The target is a LytR/AlgR family response regulator transcription factor from Jiulongibacter sediminis, or possibly one domain of it: MTTKSKNTLRFMKGKSEHRVKKEDIIRLEGKVNYTLVYTKNQSFLSSKTLKEYQYELNSSDFIRTHKSHIINRIHVISTDFQKGQGQVELRTGDKVDVSRRRLREVKRLLSPHRLTL

The starting binder is a 120-residue nanobody: QVQLQESGGGLVQPGGSLRLSCAASGLDIDDSMVSWYRQAPGKERELVATTFGYDGRTQYADSVKGRFTISRDNAKNTVSLQMNSLKPEDTAVYYCNLLYLENDKLYEYWGQGTQVTVSS

This is the structural model for those sequences.
């Protein structure tokens, strides 16, 4: 029986294939022609765009905060939403920007009563 | 030490063709992302084409789609850019760029550039 792996994504590092659980993905950072995928164990360089990843991840846990950033909300430890500015801090210590146009939606998605264990 | 050397630039008539080559030493390109950038005088450097390691994907700027083809030769550790139907607007210095991810750190290398001039 072929199991559809909705819980994992496949990444290449050199010739090696790595399957990573979605919960282990911390954040994704997009550039013009590549995406960096940060996970609990290691980072991956990918040819897929953030738009492609948003579709593939297919999960409300992954929040587009910026044209260049997707975060996994289960790894958020704090937020800083000041006037016209937004930042999200992840358990790795990384601070990720929230664009002005996404600030309202990101605030809504990261409200404390939406964080359940 | 990682070094990138571009070659194949030159002067060509509009509608002509050139093939650029980027030879890498000090690093196998199998695991890297290699791109061509170009910069015309007084303009910002722009991405032209990208080839990714083993996933086989390529990407092109809209301005060169259908005219330029990027390819890899892993045995020769080179990346090439076939440029067909050249236009005066393609005149620029073309740079090879290599990205390599190792131990969660992204390393970036640049060649010194090769001049392409499209002129009647």
């Amino acid at each position: 029986m072929t199991t559809k792996s909705k819980n994992t994504l496949r990444f290449m590092k050199g010739k090696s294939e790595h399957r990573v659980k979605k919960e282990d993905i911390i954040r994704l950072e997009g550039k013009v022609n590549y995406t960096l995928v940060y996970t609990k164990n290691q980072s991956f360089l990918s040819s897929k765009t953030l738009k492609e990843y948003q579709y593939e991840l297919n999960s409300s846990d992954f929040i587009r905060t910026h044209k260049s950033h997707i975060i996994n909300r289960i790894h958020v430890i704090s937020t800083d939403f000041q006037k016209g500015q937004g930042q999200v801090e992840l358990r790795t210590g990384d601070k990720v920007d929230v664009s002005r146009r996404r600030l309202r939606e990101v605030k809504r998605l990261l409200s404390p009563h939406r964080l359940t264990l | 030490q990682v070094q990138l050397q571009e070659s194949g630039g030159g002067l060509v008539q509009p509608g002509g063709s050139l093939r650029l080559s980027c030879a890498a030493s000090g690093l196998d390109i199998d695991d890297s992302m290699v791109s061509w950038y170009r910069q015309a005088p007084g303009k910002e450097r722009e991405l032209v084409a990208t080839t990714f390691g083993y996933d086989g994907r390529t990407q092109y700027a809209d301005s060169v789609k259908g005219r330029f083809t990027i390819s890899r030769d892993n045995a020769k550790n080179t990346v090439s850019l076939q440029m067909n139907s050249l236009k005066p607007e393609d005149t620029a210095v073309y740079y090879c760029n290599l990205l390599y991810l190792e131990n969660d750190k992204l390393y970036e290398y640049w060649g010194q550039g090769t001049q392409v001039t499209v002129s009647s």

The site comprises target strand residues Met12, Lys13, Leu36 and Ser43 to Ser46, together with loop residues including Gly14, Lys15, Val32 to Tyr34, Gln42 and Ser47. Numbering is sequential along each chain. All structures and outcomes come from a prediction model, and real binding may differ. Each variant is built on and compared with the baseline, the best design so far.

D30Y+M33S+L99W is predicted to make the binder stick to the target much less tightly. Binder Met33 in CDR1 and Leu99 in CDR3 originally rest against target Tyr34, while Asp30 only grazes target Lys15. The variant cannot be placed reliably. Shrinking one partner of that tyrosine while enlarging another may spoil the fit, but the cause is not isolated.

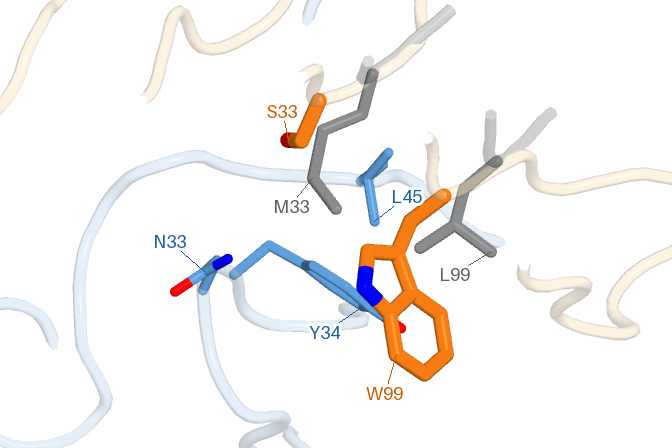
M33S and L99W near target Asn33, Tyr34 and Leu45, with old side chains gray, new ones orange and target residues blue. Throughout, dashed lines are the polar contacts of just the one model drawn; the text follows the consensus of the predictions, so the two can differ.

For Y54F+L99F+L106P, predicted affinity is similar to the baseline's. Without its hydroxyl, the binder's CDR2 ring at 54 moves from target Gly14 and Lys15 to Met12 and Leu45 through Ser47. Binder Phe99 keeps target Tyr34 and adds Leu45, whereas Pro106 gives up the leucine's contact with Tyr34. Gains and losses may cancel, and the baseline stands.

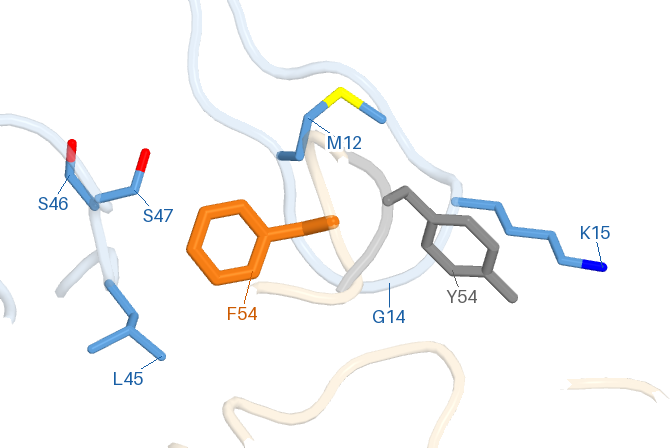
Y54F with target Met12, Gly14, Lys15 and Leu45 to Ser47.

The binder carrying D31Y+M33V+Y54F outperforms the baseline in modelled binding. Binder Tyr31 covers target Gly14 and Lys15, where aspartate reached just Gly14. Binder Phe54 again settles on target Met12, Leu45 and Ser46, while Val33 leaves target Tyr34 and merely brushes Leu45. The rings plausibly cover complementary surfaces, though no replacement can be credited alone. This variant becomes the baseline.

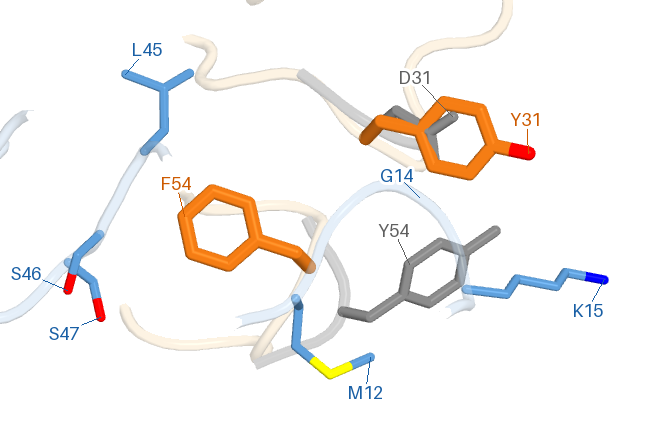
Y54F and D31Y with target Met12, Gly14, Lys15 and Leu45 to Ser47.

Following S35T, the binder is expected to bind about as tightly as the baseline. Threonine retains the hydroxyl with which this CDR1 position hydrogen-bonds to target Asn33, and its extra methyl appears to be tolerated. Ser35 stays.

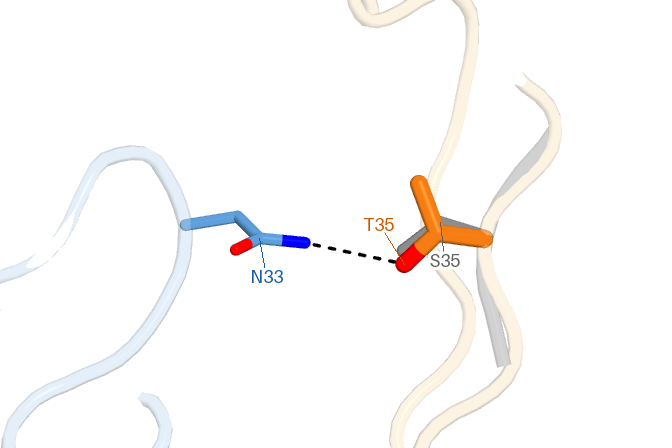
S35T beside target Asn33.

F52I+F54A+D104E greatly worsens predicted binding. In the binder's CDR2, Ile52 touches target Ser46 and Ser47 but loses the phenylalanine's contacts with Asn33 and Tyr34, and Ala54 retains only target Met12. Binder Glu104 keeps the hydrogen bond to the backbone of target Ser43 and adds one to its side chain. The lost aromatic surface probably outweighs that addition.

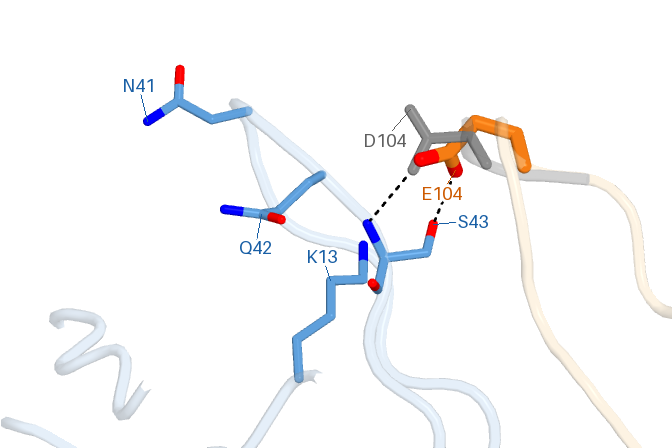
D104E with target Lys13, Asn41, Gln42 and Ser43.

S35G+F52W makes the binder hold the target far less tightly in the model. Binder Gly35 has no hydroxyl for target Asn33, and the hydrogen bond from binder Thr50 to that residue also disappears. Binder Trp52 trades Asn33 for target Leu45 and Ser46, which binder Phe54 vacates. The larger ring may displace its neighbor just as the polar anchoring is lost.

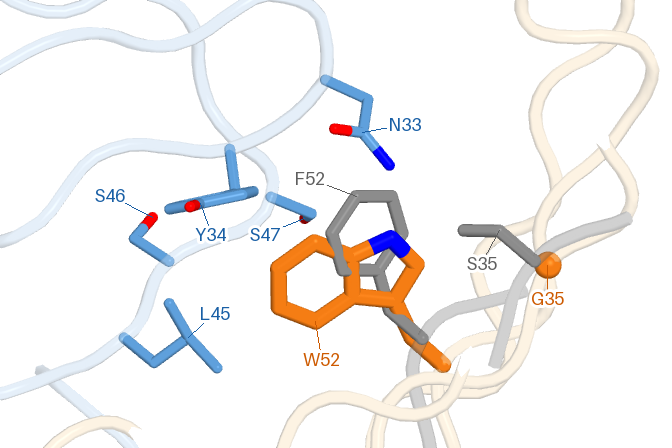
F52W and S35G with target Asn33, Tyr34 and Leu45 to Ser47.

With Y31D+V33F, computed affinity is lower than the baseline's. Binder Asp31 loses target Lys15. Binder Phe33 reaches target Tyr34 and Leu45 through Ser47, far more than valine does, but Phe54 loses Leu45 and Ser46, and binder Gln59 loses its hydrogen bond to the Ser47 backbone. The new ring seems to compete for surface that is already occupied.

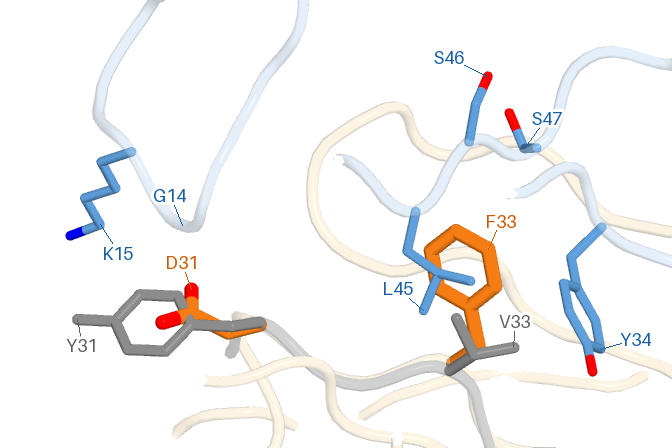
V33F and Y31D with target Gly14, Lys15, Tyr34 and Leu45 to Ser47.

The variant Y31L+D55L+R57S underperforms the baseline in predicted binding. Binder Leu31 touches target Gly14 without Lys15. In CDR2, Leu55 exchanges a hydrogen bond to target Ser47 for contact with Met12, and Ser57 loses the arginine's salt bridge to target Glu52 and most of its contact with Ser47. Binder Phe54 also slips off target Leu45 and Ser46. New nonpolar contact apparently fails to offset these losses.

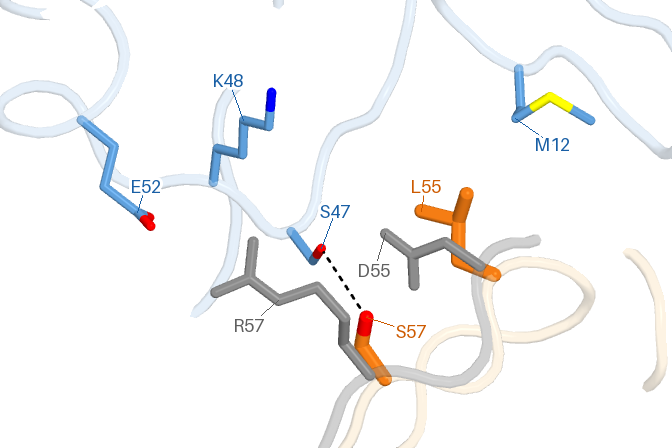
R57S and D55L with target Met12, Ser47, Lys48 and Glu52.

After T50Q+F52R, the binder is expected to bind much more weakly. In the baseline, binder Thr50 hydrogen-bonds to target Asn33, and Phe52 lies against Asn33, Tyr34 and Ser47. The variant has no dependable placement, so its contacts are unknown. Long, flexible polar side chains may suit this closely packed spot poorly.

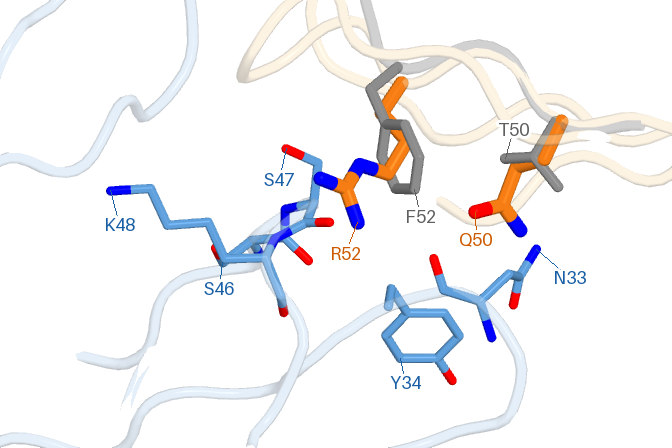
F52R and T50Q, laid onto the baseline's pose, with target Asn33, Tyr34 and Ser46 to Lys48.

F54V worsens modelled binding. Binder Phe54 spans target Met12, Leu45 and Ser46, whereas valine only skims Met12 and Gly14. This single replacement suggests that hydrophobicity alone is insufficient here and that the reach of the ring matters.

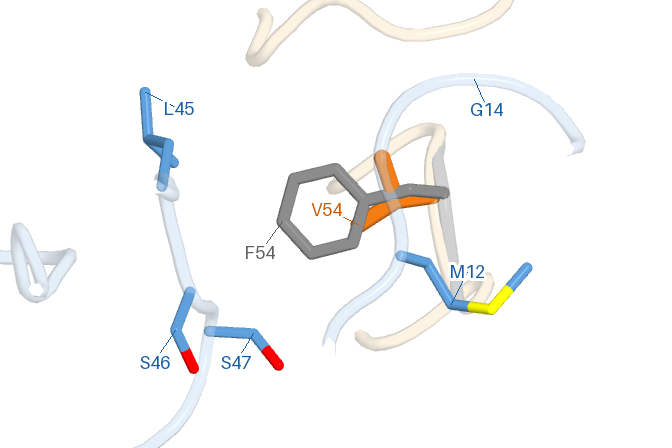
F54V with target Met12, Gly14 and Leu45 to Ser47.

D104V is predicted to loosen the binder's hold. The CDR3 aspartate hydrogen-bonds to the backbone of target Ser43, which a valine side chain cannot do. Valine rests on target Gln42 instead, apparently a poor exchange at this polar part of the site.

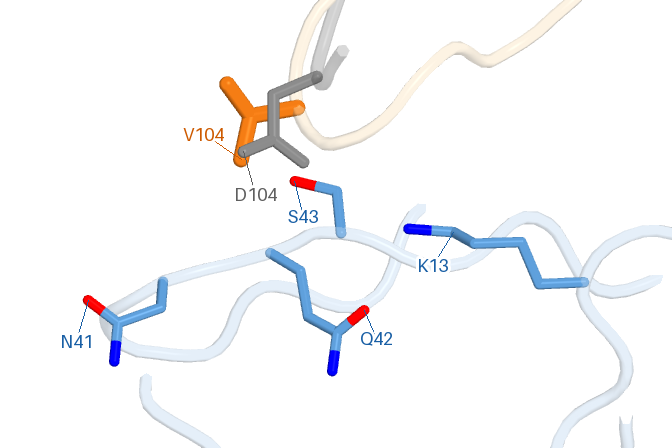
D104V with target Lys13, Asn41, Gln42 and Ser43.

For F52W alone, computed affinity is lower than the baseline's. Binder Trp52 keeps target Ser47 but loses Asn33 and Tyr34, and binder Gln59 no longer bonds to the Ser47 backbone. The indole is probably too bulky to sit as phenylalanine does. The loss is smaller than with S35G+F52W, implying that binder Ser35 also contributes.

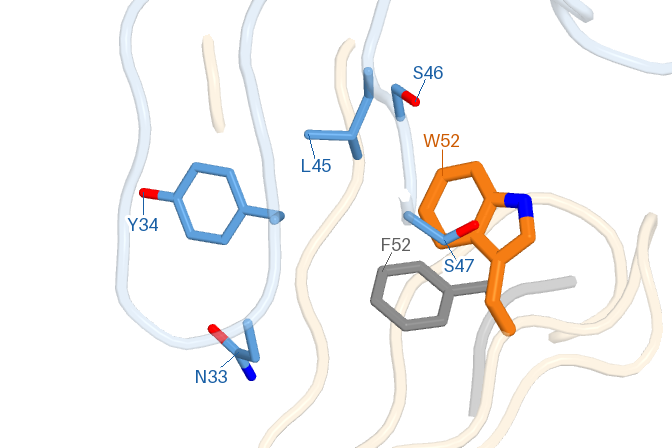
F52W with target Asn33, Tyr34 and Leu45 to Ser47.

The binder carrying L99V surpasses the baseline in predicted binding. Like leucine, binder Val99 sits against target Tyr34, while binder Leu106 shifts from target Leu45 to Leu36. The shorter, branched side chain may let CDR3 settle more comfortably, though the contacts alone do not establish why. This variant becomes the baseline.

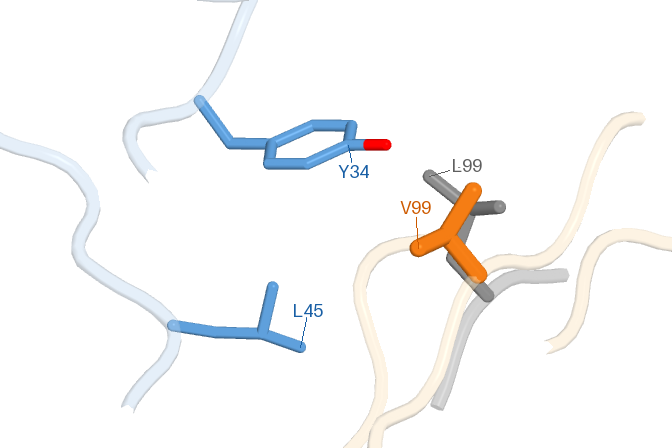
L99V with target Tyr34 and Leu45.

Following S35K+D55Q, the binder is expected to bind far less tightly. Binder Lys35 loses the hydrogen bond to target Asn33, and framework Leu47 of the binder loses target Val32. Binder Gln55 preserves hydrogen bonding to target Ser47 and extends it to the backbone. A long, charged side chain at 35 is therefore the likelier cause, although it is not tested alone.

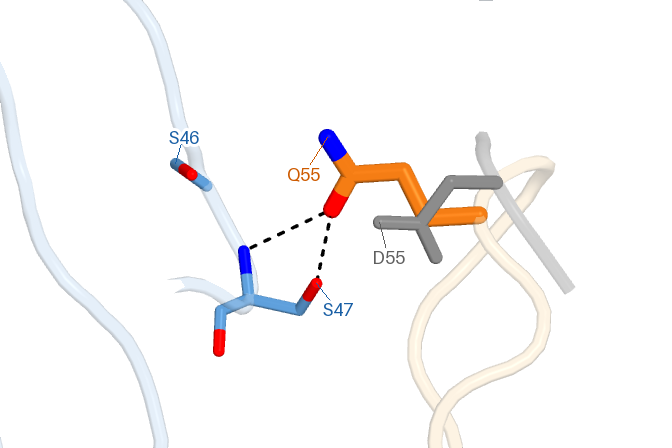
D55Q with target Ser46 and Ser47.

Y31R+L101Y+D104P weakens predicted binding. Binder Arg31 scarcely reaches target Gly14 and loses Lys15, whose charge may repel it. Binder Tyr101 gains target Leu36 but loses Phe44. Binder Pro104 forfeits what aspartate provides in this baseline: a salt bridge to target Lys13, contact with Gln42 and the Ser43 backbone hydrogen bond. Any of these losses could contribute.

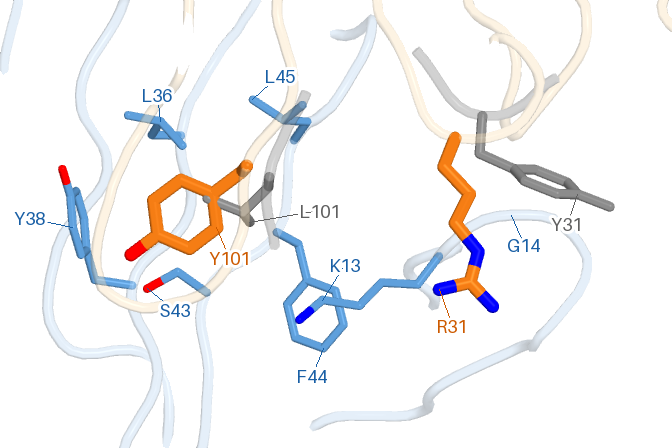
L101Y and Y31R with target Lys13, Gly14, Leu36, Tyr38 and Ser43 to Leu45.

F54Y+V99Q makes the binder stick less tightly in the model. Binder Tyr54 touches target Met12 and hydrogen-bonds to the Leu45 backbone, replacing the phenylalanine's packing on Leu45 and Ser46. Binder Gln99 adds a hydrogen bond to target Tyr34, but Leu106 loses target Leu36. The new bonds may not repay the cost of stripping water from polar groups.

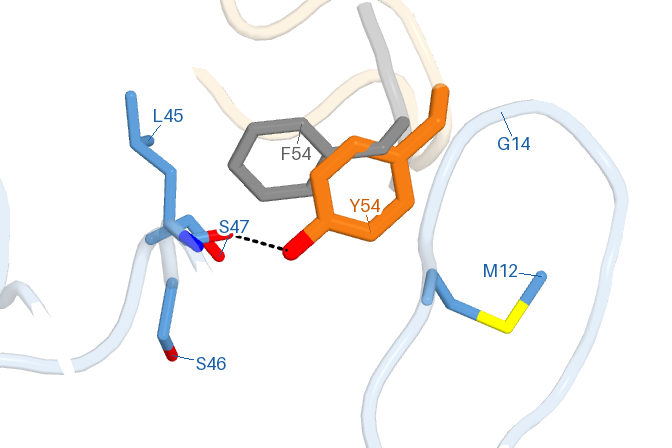
F54Y with target Met12, Gly14 and Leu45 to Ser47.

With S32E+Y100Q, predicted affinity is higher than the baseline's. Binder position 32 makes no lasting target contact before or after, and Gln100 gives up the tyrosine's faint contact with target Leu45. Binder Leu101 gains target Leu36, so the benefit may come indirectly through loop shape, but the contacts do not fully explain it. This variant becomes the baseline.

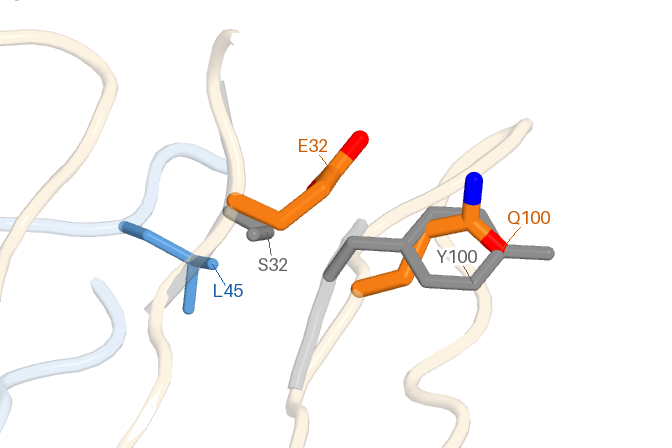
Y100Q and S32E with target Leu45.

The variant Y31D+E32S+V99L falls far below the baseline in modelled binding. Each replacement restores a starting residue. Binder Asp31 loses target Lys15, Ser32 stays out of contact, and Leu99 still meets target Tyr34, while binder Leu101 loses target Leu36. The result agrees with the earlier advantage of Val99, without separating the three effects.

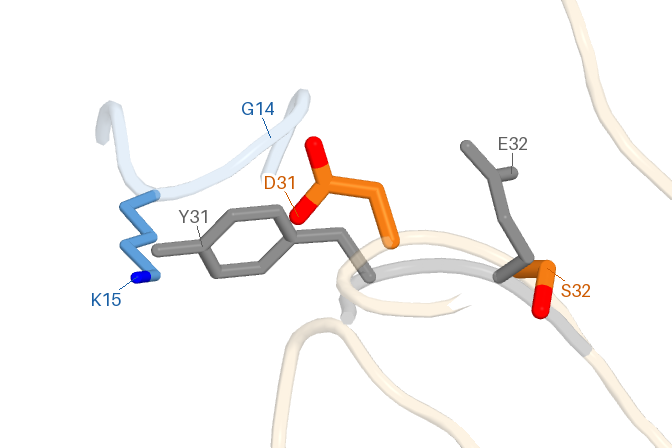
Y31D and E32S with target Gly14 and Lys15.

The best design carries D31Y+S32E+M33V+Y54F+L99V+Y100Q, has a confidently modelled interface and is predicted to bind far better than the starting nanobody: QVQLQESGGGLVQPGGSLRLSCAASGLDIDYEVVSWYRQAPGKERELVATTFGFDGRTQYADSVKGRFTISRDNAKNTVSLQMNSLKPEDTAVYYCNLVQLENDKLYEYWGQGTQVTVSS

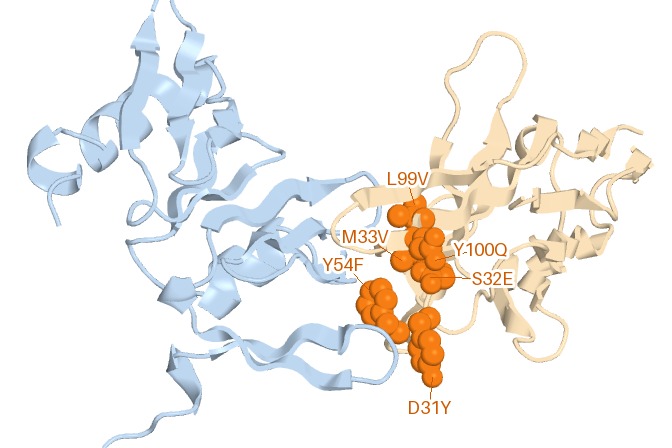
The whole final complex, with the target pale blue, the binder pale orange and side chains that differ from the start as orange spheres.

Against this target, the predictions favor aromatic coverage combined with well-placed polar anchors. Binder Phe52 suits target Asn33, Tyr34 and Ser47, and Phe54 suits Met12, Leu45 and Ser46. Tyr31 over target Gly14 and Lys15 also appears favorable, though it is never tested alone. In CDR3, compact Val99 is preferred against target Tyr34, with binder Leu101 and Leu106 reaching target Leu36. Binder Glu32 and Gln100 help as a pair without direct contact.

The favored anchors are small hydroxyl side chains at binder positions 35 and 50 for target Asn33, polar residues at 55, 57 and 59 for target Ser47, and Asp104 for target Lys13 and the Ser43 backbone. The predictions argue against tryptophan at 52, small side chains at 54 and valine at 104. Less directly, they also disfavor crowding Phe54 with a ring at 33 and removing the hydroxyls that hold target Asn33.